Mutations in a nanobody binder of a DUF488 family protein from Lactobacillaceae

The target is a DUF488 family protein from Lactobacillaceae, and the binder is a nanobody of 118 residues.

Target sequence: MVYMVKIERIYGTESKGYRILIDSLWPRGVSKEKAAIDLWAKDIAPSADLRKQFYDHDIDEMAFRAIYLTELSSNPASKDFLQTLRDHEDSVLLYAAKDDHENNAKVLADYLKRQGFDFSKNEPEKEPDKDDQESKI
Starting nanobody: EVQLVESGGGLVQPGGSLRLSCAASGYVSSIDLTGWYRQAPGKGREFVAAINRDDSTEYADSVKGRFTISRDNSKNTVYLQMNSLRAEDTAVYYCAAWRVFSNELSYWGQGTQVTVSS

Computed backbone of the complex, before any changes:
């Protein structure tokens, strides 16, 4: 069985399916009622320590990617997250529009591809929504 | 607590090869990711490659297809095989190690010089 996943920015999207927010913080200006989030998977977002190292410029973007992939492979929450995706053939991963959140989403997508998931054509690389949420991870 | 010692640097002509070694000692069981950074004169540190505990690897775009990272767990040593070397690969190469989900800082070696010159 092929498990199909979509990944989209949360602003301006109305894709149906099992809607999963993958940011560590709730996006600014997003009503829980209107967003219709089925799961907030904040425990699989990059750790606070990893984000601090990147923010402090102790590591660059490529090291951040390598460490985040290592976190995902070691994180107990990853098992539950993968099972959730296998239980819902129509999952939609949602992130805020900032470049940093899009980069985290790309790294997570690469991890999921390694775990046997496939992705639809709704790519996160489109121009960011002007809602620009700097209040993110 | 963890010590990293690099070796294998040297002078090589363009198109040549070198193999760098990073030997780890001390509390090596705490390491989740080992990798290489490099720093050319007057530039910041640049990520080169990394290998995690499950042998998954990551490479900078500038070295993909030319460099290979590998590990020998029986020797607690990580290798960087560098092929098709170019002048822009000239740098001090640093071994680094990280522990995920920890307040612990990264560990760094002292560096080994790689010079690619005619």
């Amino acid at each position: 069985m092929v498990y199909m996943v979509k990944i989209e920015r949360i602003y301006g999207t109305e894709s149906k399916g099992y809607r999963i927010l993958i940011d560590s913080l709730w996006p600014r200006g997003v009503s829980k009622e209107k967003a219709a989030i089925d799961l907030w998977a904040k425990d699989i977002a990059p750790s606070a320590d990893l984000r601090k190292q990147f923010y402090d410029h102790d590591i660059d973007e490529m090291a951040f990617r390598a460490i985040y992939l290592t976190e995902l492979s070691s994180n107990p929450a990853s098992k539950d997250f993968l099972q959730t995706l296998r239980d819902h053939e129509d999952s939609v991963l949602l992130y805020a529009a900032k470049d940093d959140h899009e980069n985290n989403a790309k790294v997570l997508a690469d991890y999921l591809k390694r775990q046997g998931f496939d992705f639809s054509k709704n790519e996160p690389e489109k121009e960011p929504d002007k809602d620009d949420q700097e209040s993110k991870i | 607590e963890v010590q990293l010692v690099e070796s294998g640097g040297g002078l090589v002509q363009p198109g040549g090869s070198l193999r760098l070694s990073c030997a780890a000692s001390g509390y090596v069981s705490s390491i989740d990711l080992t990798g290489w950074y490099r720093q050319a004169p007057g530039k910041g540190r640049e990520f080169v490659a990394a290998i995690n505990r499950d042998d998954s690897t990551e490479y900078a775009d500038s070295v993909k297809g030319r460099f290979t990272i590998s590990r020998d767990n029986s020797k607690n040593t990580v290798y960087l095989q560098m092929n098709s070397l170019r002048a822009e690969d000239t740098a001090v190469y640093y071994c680094a190690a990280w522990r995920v989900f920890s307040n612990e800082l990264s560990y760094w070696g002292q560096g080994t010089q790689v010079t690619v010159s005619s």

Binder residues are numbered sequentially along the chain, not by an antibody scheme. Structures and outcomes alike are computed, not measured: they express how favorably a model rates each interface, and whether any design really binds is unknown.

The modelled site is mostly helical. Target residues Met62, Ala63, Ala66, Ile67 and Leu69 offer nonpolar surface, Arg65 and Arg114 add positive charge, and Thr70, Glu71, Ser73, Ser74 and Asn75 form a more polar edge. Asp49, Gln53 and Asp60 lie around the patch. In the starting nanobody, Leu33 (CDR1) and Trp98 (CDR3) cover Ile67, Glu58 (CDR2) forms salt bridges with Arg65 and Arg114, and Val100 and Phe101 (CDR3) lie along the polar edge. Each trial mutates the best design so far, called the template.

Trial 1 makes the mutation Leu33→Gln in CDR1. Leu33 rests against target residues Ala66 and Ile67. Predicted binding is greatly reduced, and the template stays as it was. The model finds no reliable placement for Gln33. A likely reason is that a polar amide is poorly matched to this nonpolar surface.

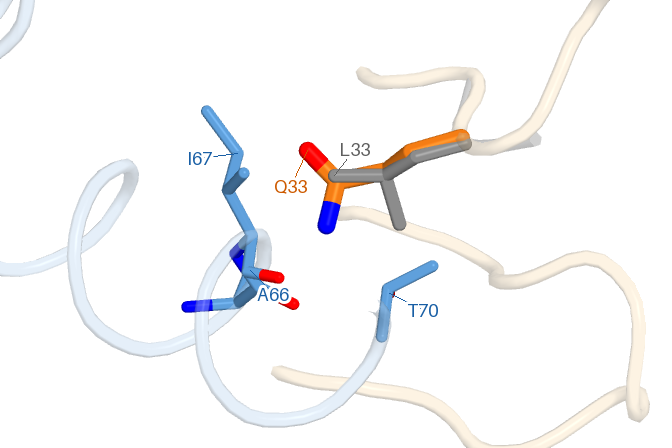
Close-up of Leu33→Gln laid onto the earlier design's pose, with the old side chain gray, the new one orange and target residues Ala66, Ile67 and Thr70 blue. Throughout, dashed lines are the polar contacts of just the one model drawn; the text goes by what most predictions agree on, which may be fewer bonds.

Trial 2 turns to CDR3 with Phe101→Asn. Phe101 reaches across target residues Ser47, Glu71, Ser74 and Asn75. The mutation is predicted to be strongly harmful, so the template is kept. Asn101 has no dependable modelled position. Asparagine is smaller and lacks the aromatic ring, which probably costs much of this broad contact.

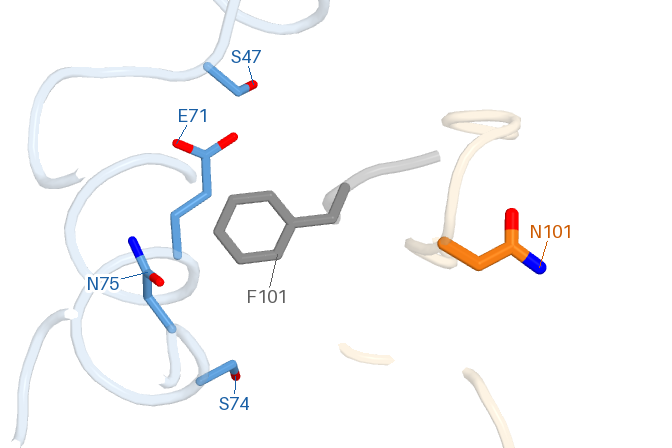
Close-up of Phe101→Asn laid onto the earlier design's pose, with target residues Ser47, Glu71, Ser74 and Asn75.

Trial 3 returns to CDR1 with Leu33→Arg, again replacing the leucine that sits on Ala66 and Ile67. Predicted affinity decreases sharply, and the mutation is not carried forward. The pose of Arg33 is too uncertain to read contacts from. Burying a positive charge against nonpolar side chains is probably costly.

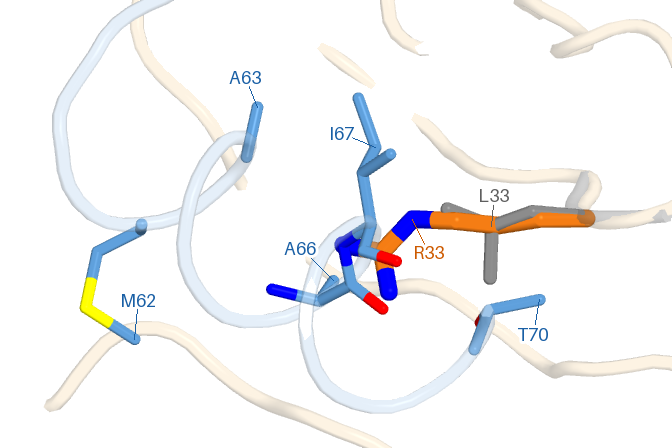
Close-up of Leu33→Arg laid onto the earlier design's pose, with target residues Met62, Ala63, Ala66, Ile67 and Thr70.

Trial 4 combines Asp32→Gly + Asn52→Tyr. Asp32, in CDR1, makes only slight contact with target Thr70, while Asn52, in CDR2, lies against the same threonine. The pair is predicted to destabilize the complex severely, and the template stands. Neither new residue is placed with confidence. The larger tyrosine may crowd Thr70, but the two mutations are not separated here.

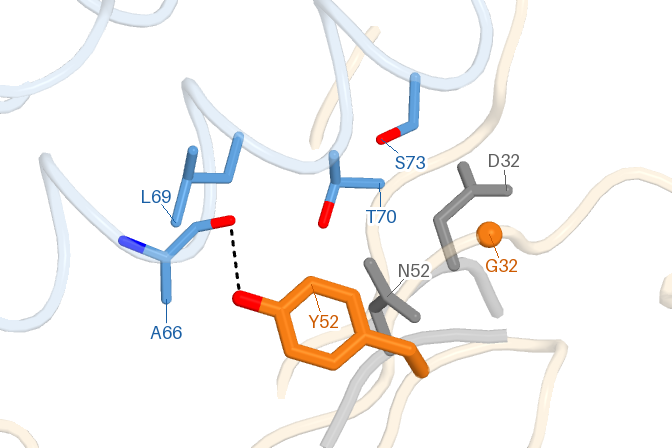
Close-up of Asn52→Tyr and Asp32→Gly, with target residues Ala66, Leu69, Thr70 and Ser73.

Trial 5 makes two mutations in CDR2, Ser56→Asp + Glu58→Lys. Ser56 grazes target Arg114; Glu58 forms salt bridges with Arg65 and Arg114 and also touches Ala66 and Leu69. The combination is computed to be highly unfavorable and is dropped. No trustworthy contacts emerge for either residue. Lys58 would put positive charge beside two arginines, a plausible source of repulsion, though the shared trial cannot assign the loss.

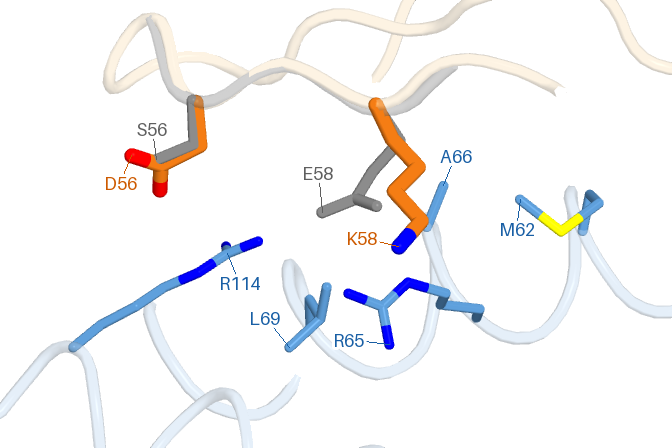
Close-up of Glu58→Lys and Ser56→Asp laid onto the earlier design's pose, with target residues Met62, Arg65, Ala66, Leu69 and Arg114.

Trial 6 pairs Leu33→Gly in CDR1 with Asn103→His in CDR3. Leu33 covers Ala66 and Ile67, and Asn103 has a marginal contact with target Asp49. Predicted binding is again much reduced, leaving the template in place. The model settles on no firm position for Gly33 or His103. Glycine has no side chain to fill the nonpolar contact, which may explain part of the fall; the share due to His103 is unknown.

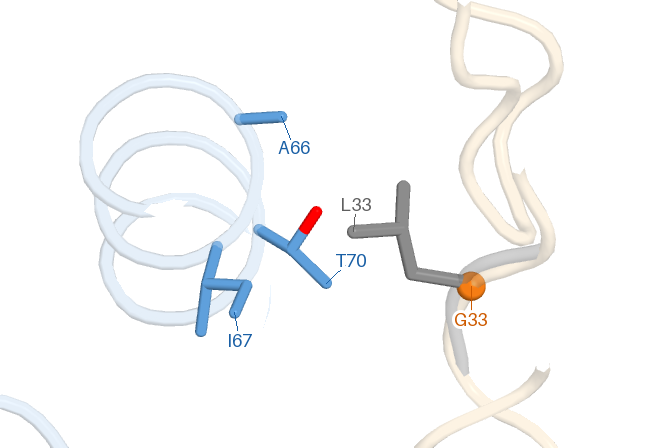
Close-up of Leu33→Gly laid onto the earlier design's pose, with target residues Ala66, Ile67 and Thr70.

Trial 7 enlarges a CDR3 side chain with Val100→Phe. Val100 sits against target residues Thr70 and Glu71. The change is predicted to be very harmful, and valine remains in the template. Phe100 cannot be placed reliably. Its bulk is probably too great for the space that valine occupies.

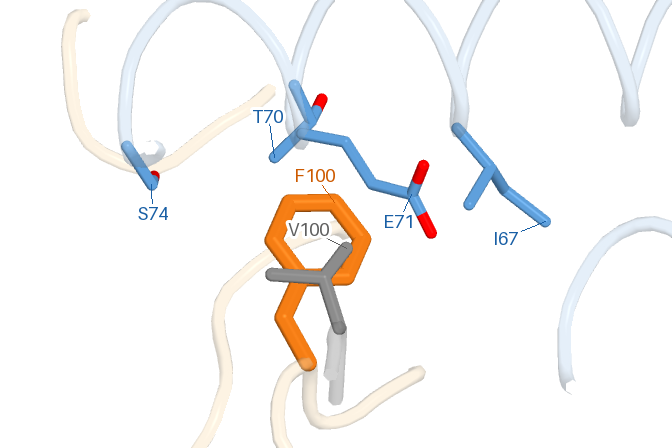
Close-up of Val100→Phe laid onto the earlier design's pose, with target residues Ile67, Thr70, Glu71 and Ser74.

Trial 8 tries Val100→Ile + Ser102→Thr, both in CDR3. Val100 touches Thr70 and Glu71, and Ser102 just reaches Asp49. Predicted affinity decreases clearly, and neither mutation is kept. The new contacts are not resolved. Each mutation adds a little bulk, so crowding is possible, but the trial does not show which one matters.

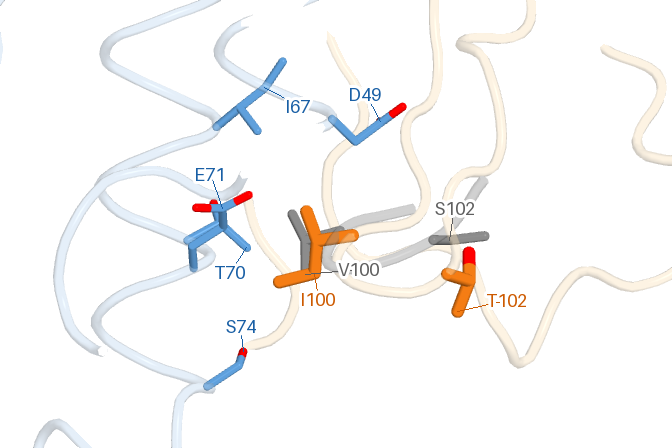
Close-up of Val100→Ile and Ser102→Thr, with target residues Asp49, Ile67, Thr70, Glu71 and Ser74.

Trial 9 makes the mutation Leu33→Glu, once more at the CDR1 residue resting on Ala66 and Ile67. It is computed to be strongly unfavorable, and the template does not change. Glu33 has no well-defined pose. A negative charge probably suits this nonpolar surface no better than a positive one.

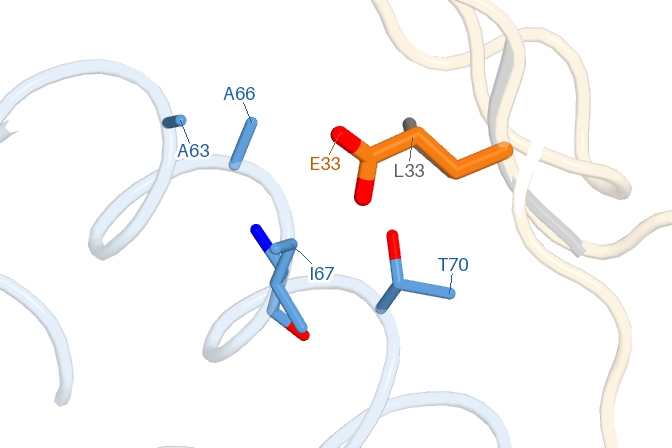
Close-up of Leu33→Glu laid onto the earlier design's pose, with target residues Ala63, Ala66, Ile67 and Thr70.

Trial 10 makes a single CDR3 mutation, Asn103→Ser. Asn103 lies at the margin of the interface, in slight contact with target Asp49. Predicted binding is improved, and Ser103 enters the template. The serine keeps the same slight contact with Asp49, so the contacts do not explain the gain.

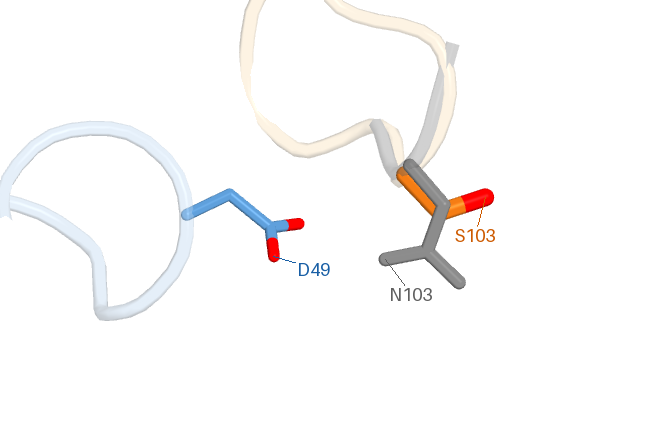
Close-up of Asn103→Ser, with target residue Asp49.

Trial 11 reverses a charge in CDR3 with Glu104→Arg. Glu104 has no steady contact with the target. The mutation is predicted to be helpful, and Arg104 joins Ser103 in the template. Arg104 makes no steady contact either, but the side chain of binder Tyr37 gains a hydrogen bond to the backbone of target Asp60. Any benefit of Arg104 therefore appears indirect, and its cause stays open.

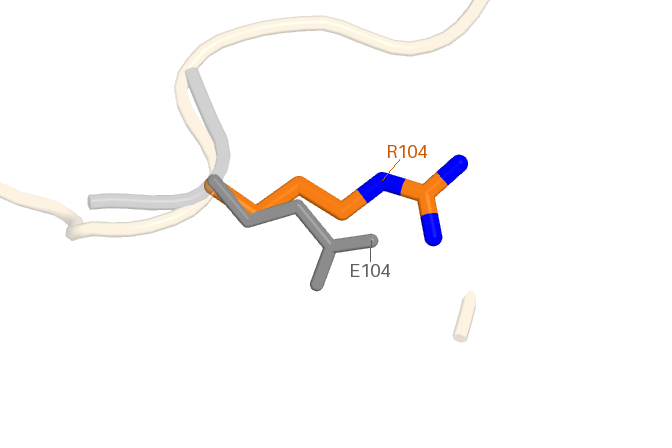
Close-up of Glu104→Arg, with no target residue close enough to be drawn.

Trial 12 makes the mutation Leu105→Pro in CDR3. Leu105 lies against target Gln53. It is predicted to destabilize the complex greatly, and leucine is retained. No confident contacts can be given for Pro105. Proline restricts the backbone, so it may disturb the loop as well as removing the leucine side chain.

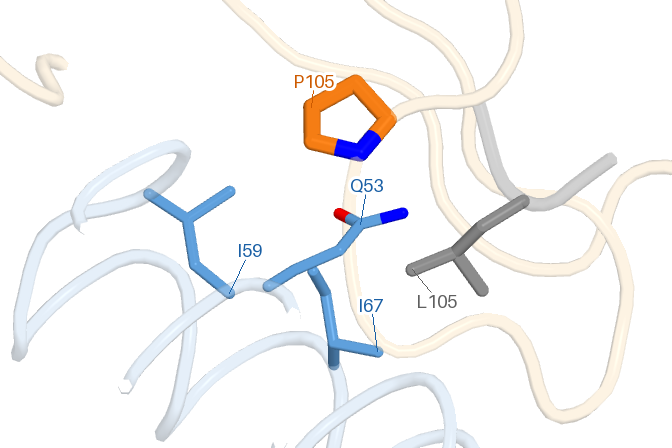
Close-up of Leu105→Pro laid onto the earlier design's pose, with target residues Gln53, Ile59 and Ile67.

Trial 13 joins Val28→Thr in CDR1 to Ser56→Ile in CDR2. Val28 has no steady target contact, and Ser56 only grazes Arg114. Together they are computed to be favorable, and both enter the template. Thr28 still makes no steady contact, whereas Ile56 now lies against Leu69 and Arg114. Asn52 gains a hydrogen bond to Thr70, Asp54 gains one to Ser73, and Glu58 adds contact with Arg65. In exchange, Phe47 loses its backbone hydrogen bond to Asp60, while Tyr37 loses its contact with Ala63 and its bond to the Asp60 backbone. The added nonpolar contact of Ile56 is a plausible contributor, but the two mutations are not tested apart.

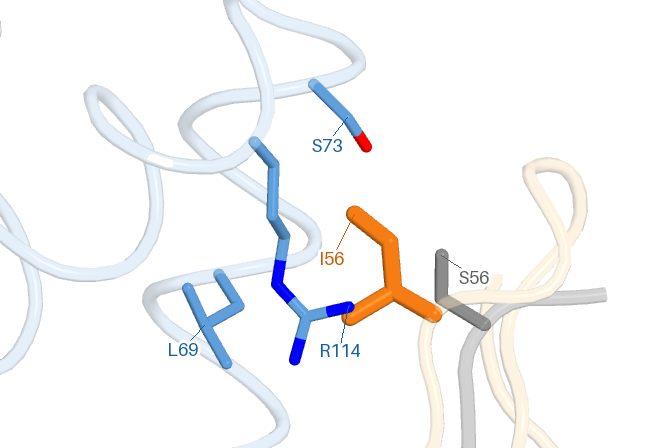
Close-up of Ser56→Ile, with target residues Leu69, Ser73 and Arg114.

Trial 14 places a proline in CDR3 with Ser102→Pro. Ser102 touches Asp49 only slightly. Predicted binding falls steeply, and the template is unchanged. Pro102 has no steady target contact. Arg104 gains a hydrogen bond to Gln53, but Tyr37 loses its hydrogen bond and contact with Asp60, and Ile56 comes away from Leu69. The rigid proline probably shifts the loop and, with it, the wider fit.

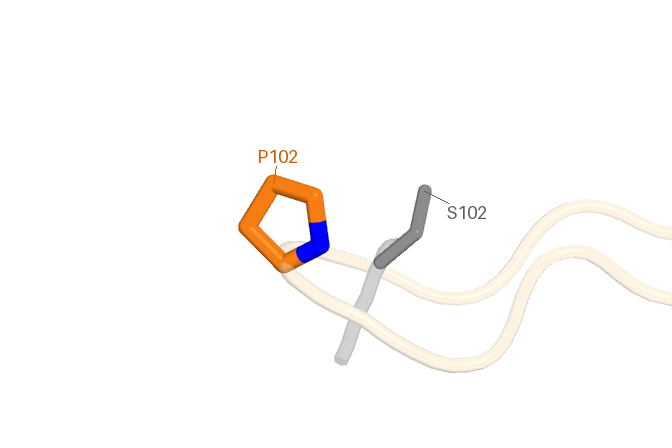
Close-up of Ser102→Pro, with the old binder laid onto the new pose and no target residue close enough to be drawn.

Trial 15 combines Ile56→Glu in CDR2 with Phe101→Asn in CDR3. Ile56 covers Leu69 and Arg114; Phe101 spans Ser47, Glu71, Ser74 and Asn75. The pair is predicted to be clearly harmful and is set aside. Glu56 hydrogen-bonds to Ser73, but Asp54 loses its own bond there. Asn101 keeps only faint contact with Ser47 and Glu71, while Tyr37 regains contact with Ala63. Lost nonpolar and aromatic contact probably outweighs the new polar bond, with the blame shared between the mutations.

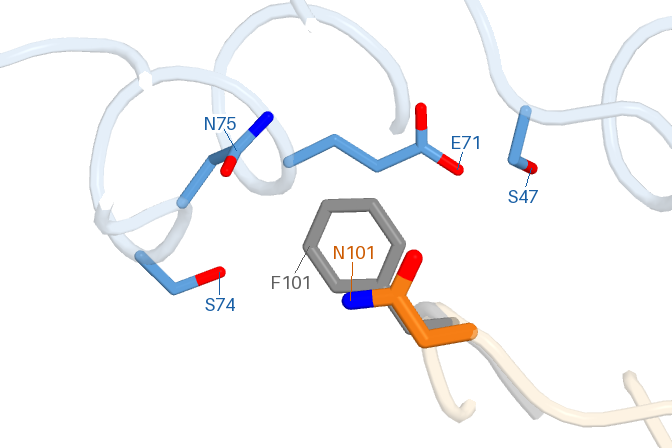
Close-up of Phe101→Asn, with target residues Ser47, Glu71, Ser74 and Asn75.

Trial 16 makes the mutation Leu33→Phe, substituting an aromatic side chain for the leucine on Ala66 and Ile67. Predicted affinity drops heavily, and Leu33 stays. Phe33 is not placed with confidence. Since phenylalanine is also nonpolar, its larger size or different shape is the likelier problem.

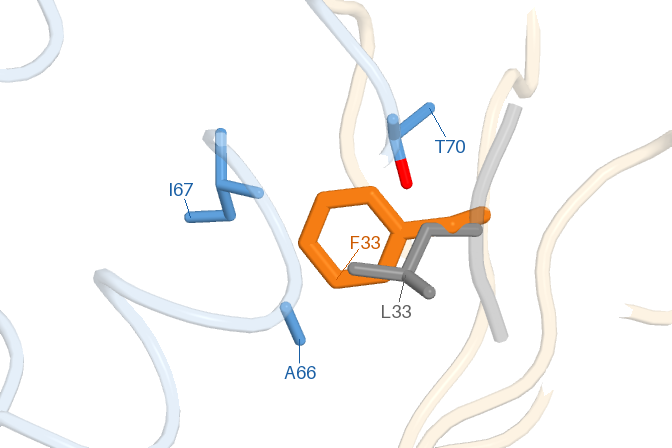
Close-up of Leu33→Phe, with target residues Ala66, Ile67 and Thr70.

Trial 17 makes the mutation Asp54→Trp in CDR2. Asp54 hydrogen-bonds to target Ser73. Predicted binding is essentially unchanged, and the template keeps Asp54. Trp54 gives up that bond and lies against Ser73 and Ser74 instead. Its broad aromatic contact probably makes up for the lost polar one.

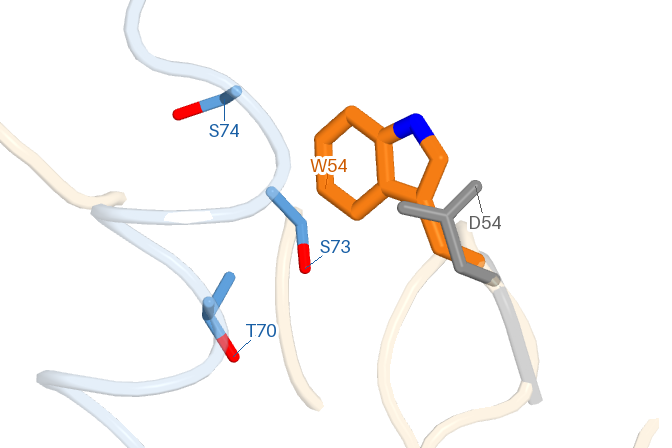
Close-up of Asp54→Trp, with target residues Thr70, Ser73 and Ser74.

The best design overall is the template reached in trial 13, which carries Asn103→Ser, Glu104→Arg, Val28→Thr and Ser56→Ile. Its predicted binding is far better than that of the starting nanobody, though its modelled interface is only moderately confident.

Best design: EVQLVESGGGLVQPGGSLRLSCAASGYTSSIDLTGWYRQAPGKGREFVAAINRDDITEYADSVKGRFTISRDNSKNTVYLQMNSLRAEDTAVYYCAAWRVFSSRLSYWGQGTQVTVSS

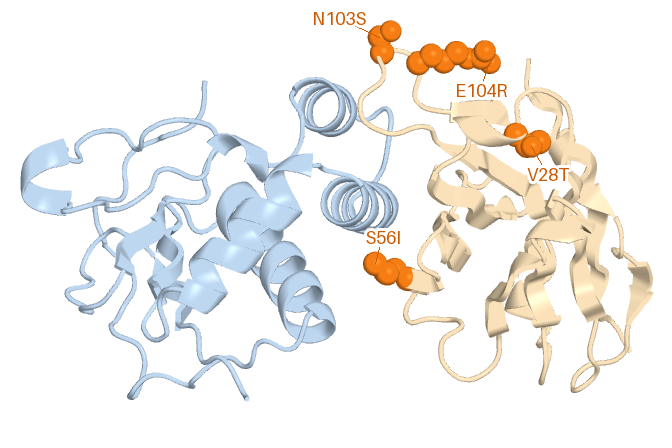
The whole final complex, with the target pale blue, the binder pale orange and the side chains that differ from the start shown as orange spheres.

The predictions favor a binder that keeps a compact nonpolar side chain over target Ala66 and Ile67. At position 33, leucine outranks glutamine, arginine, glutamate and phenylalanine, and also glycine, although glycine is tested only alongside another mutation. Valine is favored at position 100, near Thr70 and Glu71: phenylalanine is too large there, and isoleucine is doubtful because it is tried only with Thr102. Position 101 favors the broad aromatic ring of phenylalanine across Ser47, Glu71, Ser74 and Asn75; asparagine fares badly alone and in company.

In CDR2, an acidic residue at 58 suits Arg65 and Arg114, and lysine is best avoided, though its trial also changes position 56. Isoleucine at 56 appears useful beside Leu69 and Arg114, but it is never tested alone. Position 54 tolerates either aspartate or tryptophan near Ser73. At the far end of CDR3, Ser103 and Arg104 are each favored for reasons the contacts leave unclear, while proline at 102 or 105 is to be avoided. Trp98 on Ile67, Phe47 on Met62 and Ala63, and Tyr37 at Asp60 also belong to the modelled interface, but none of them is mutated, so their importance remains untested.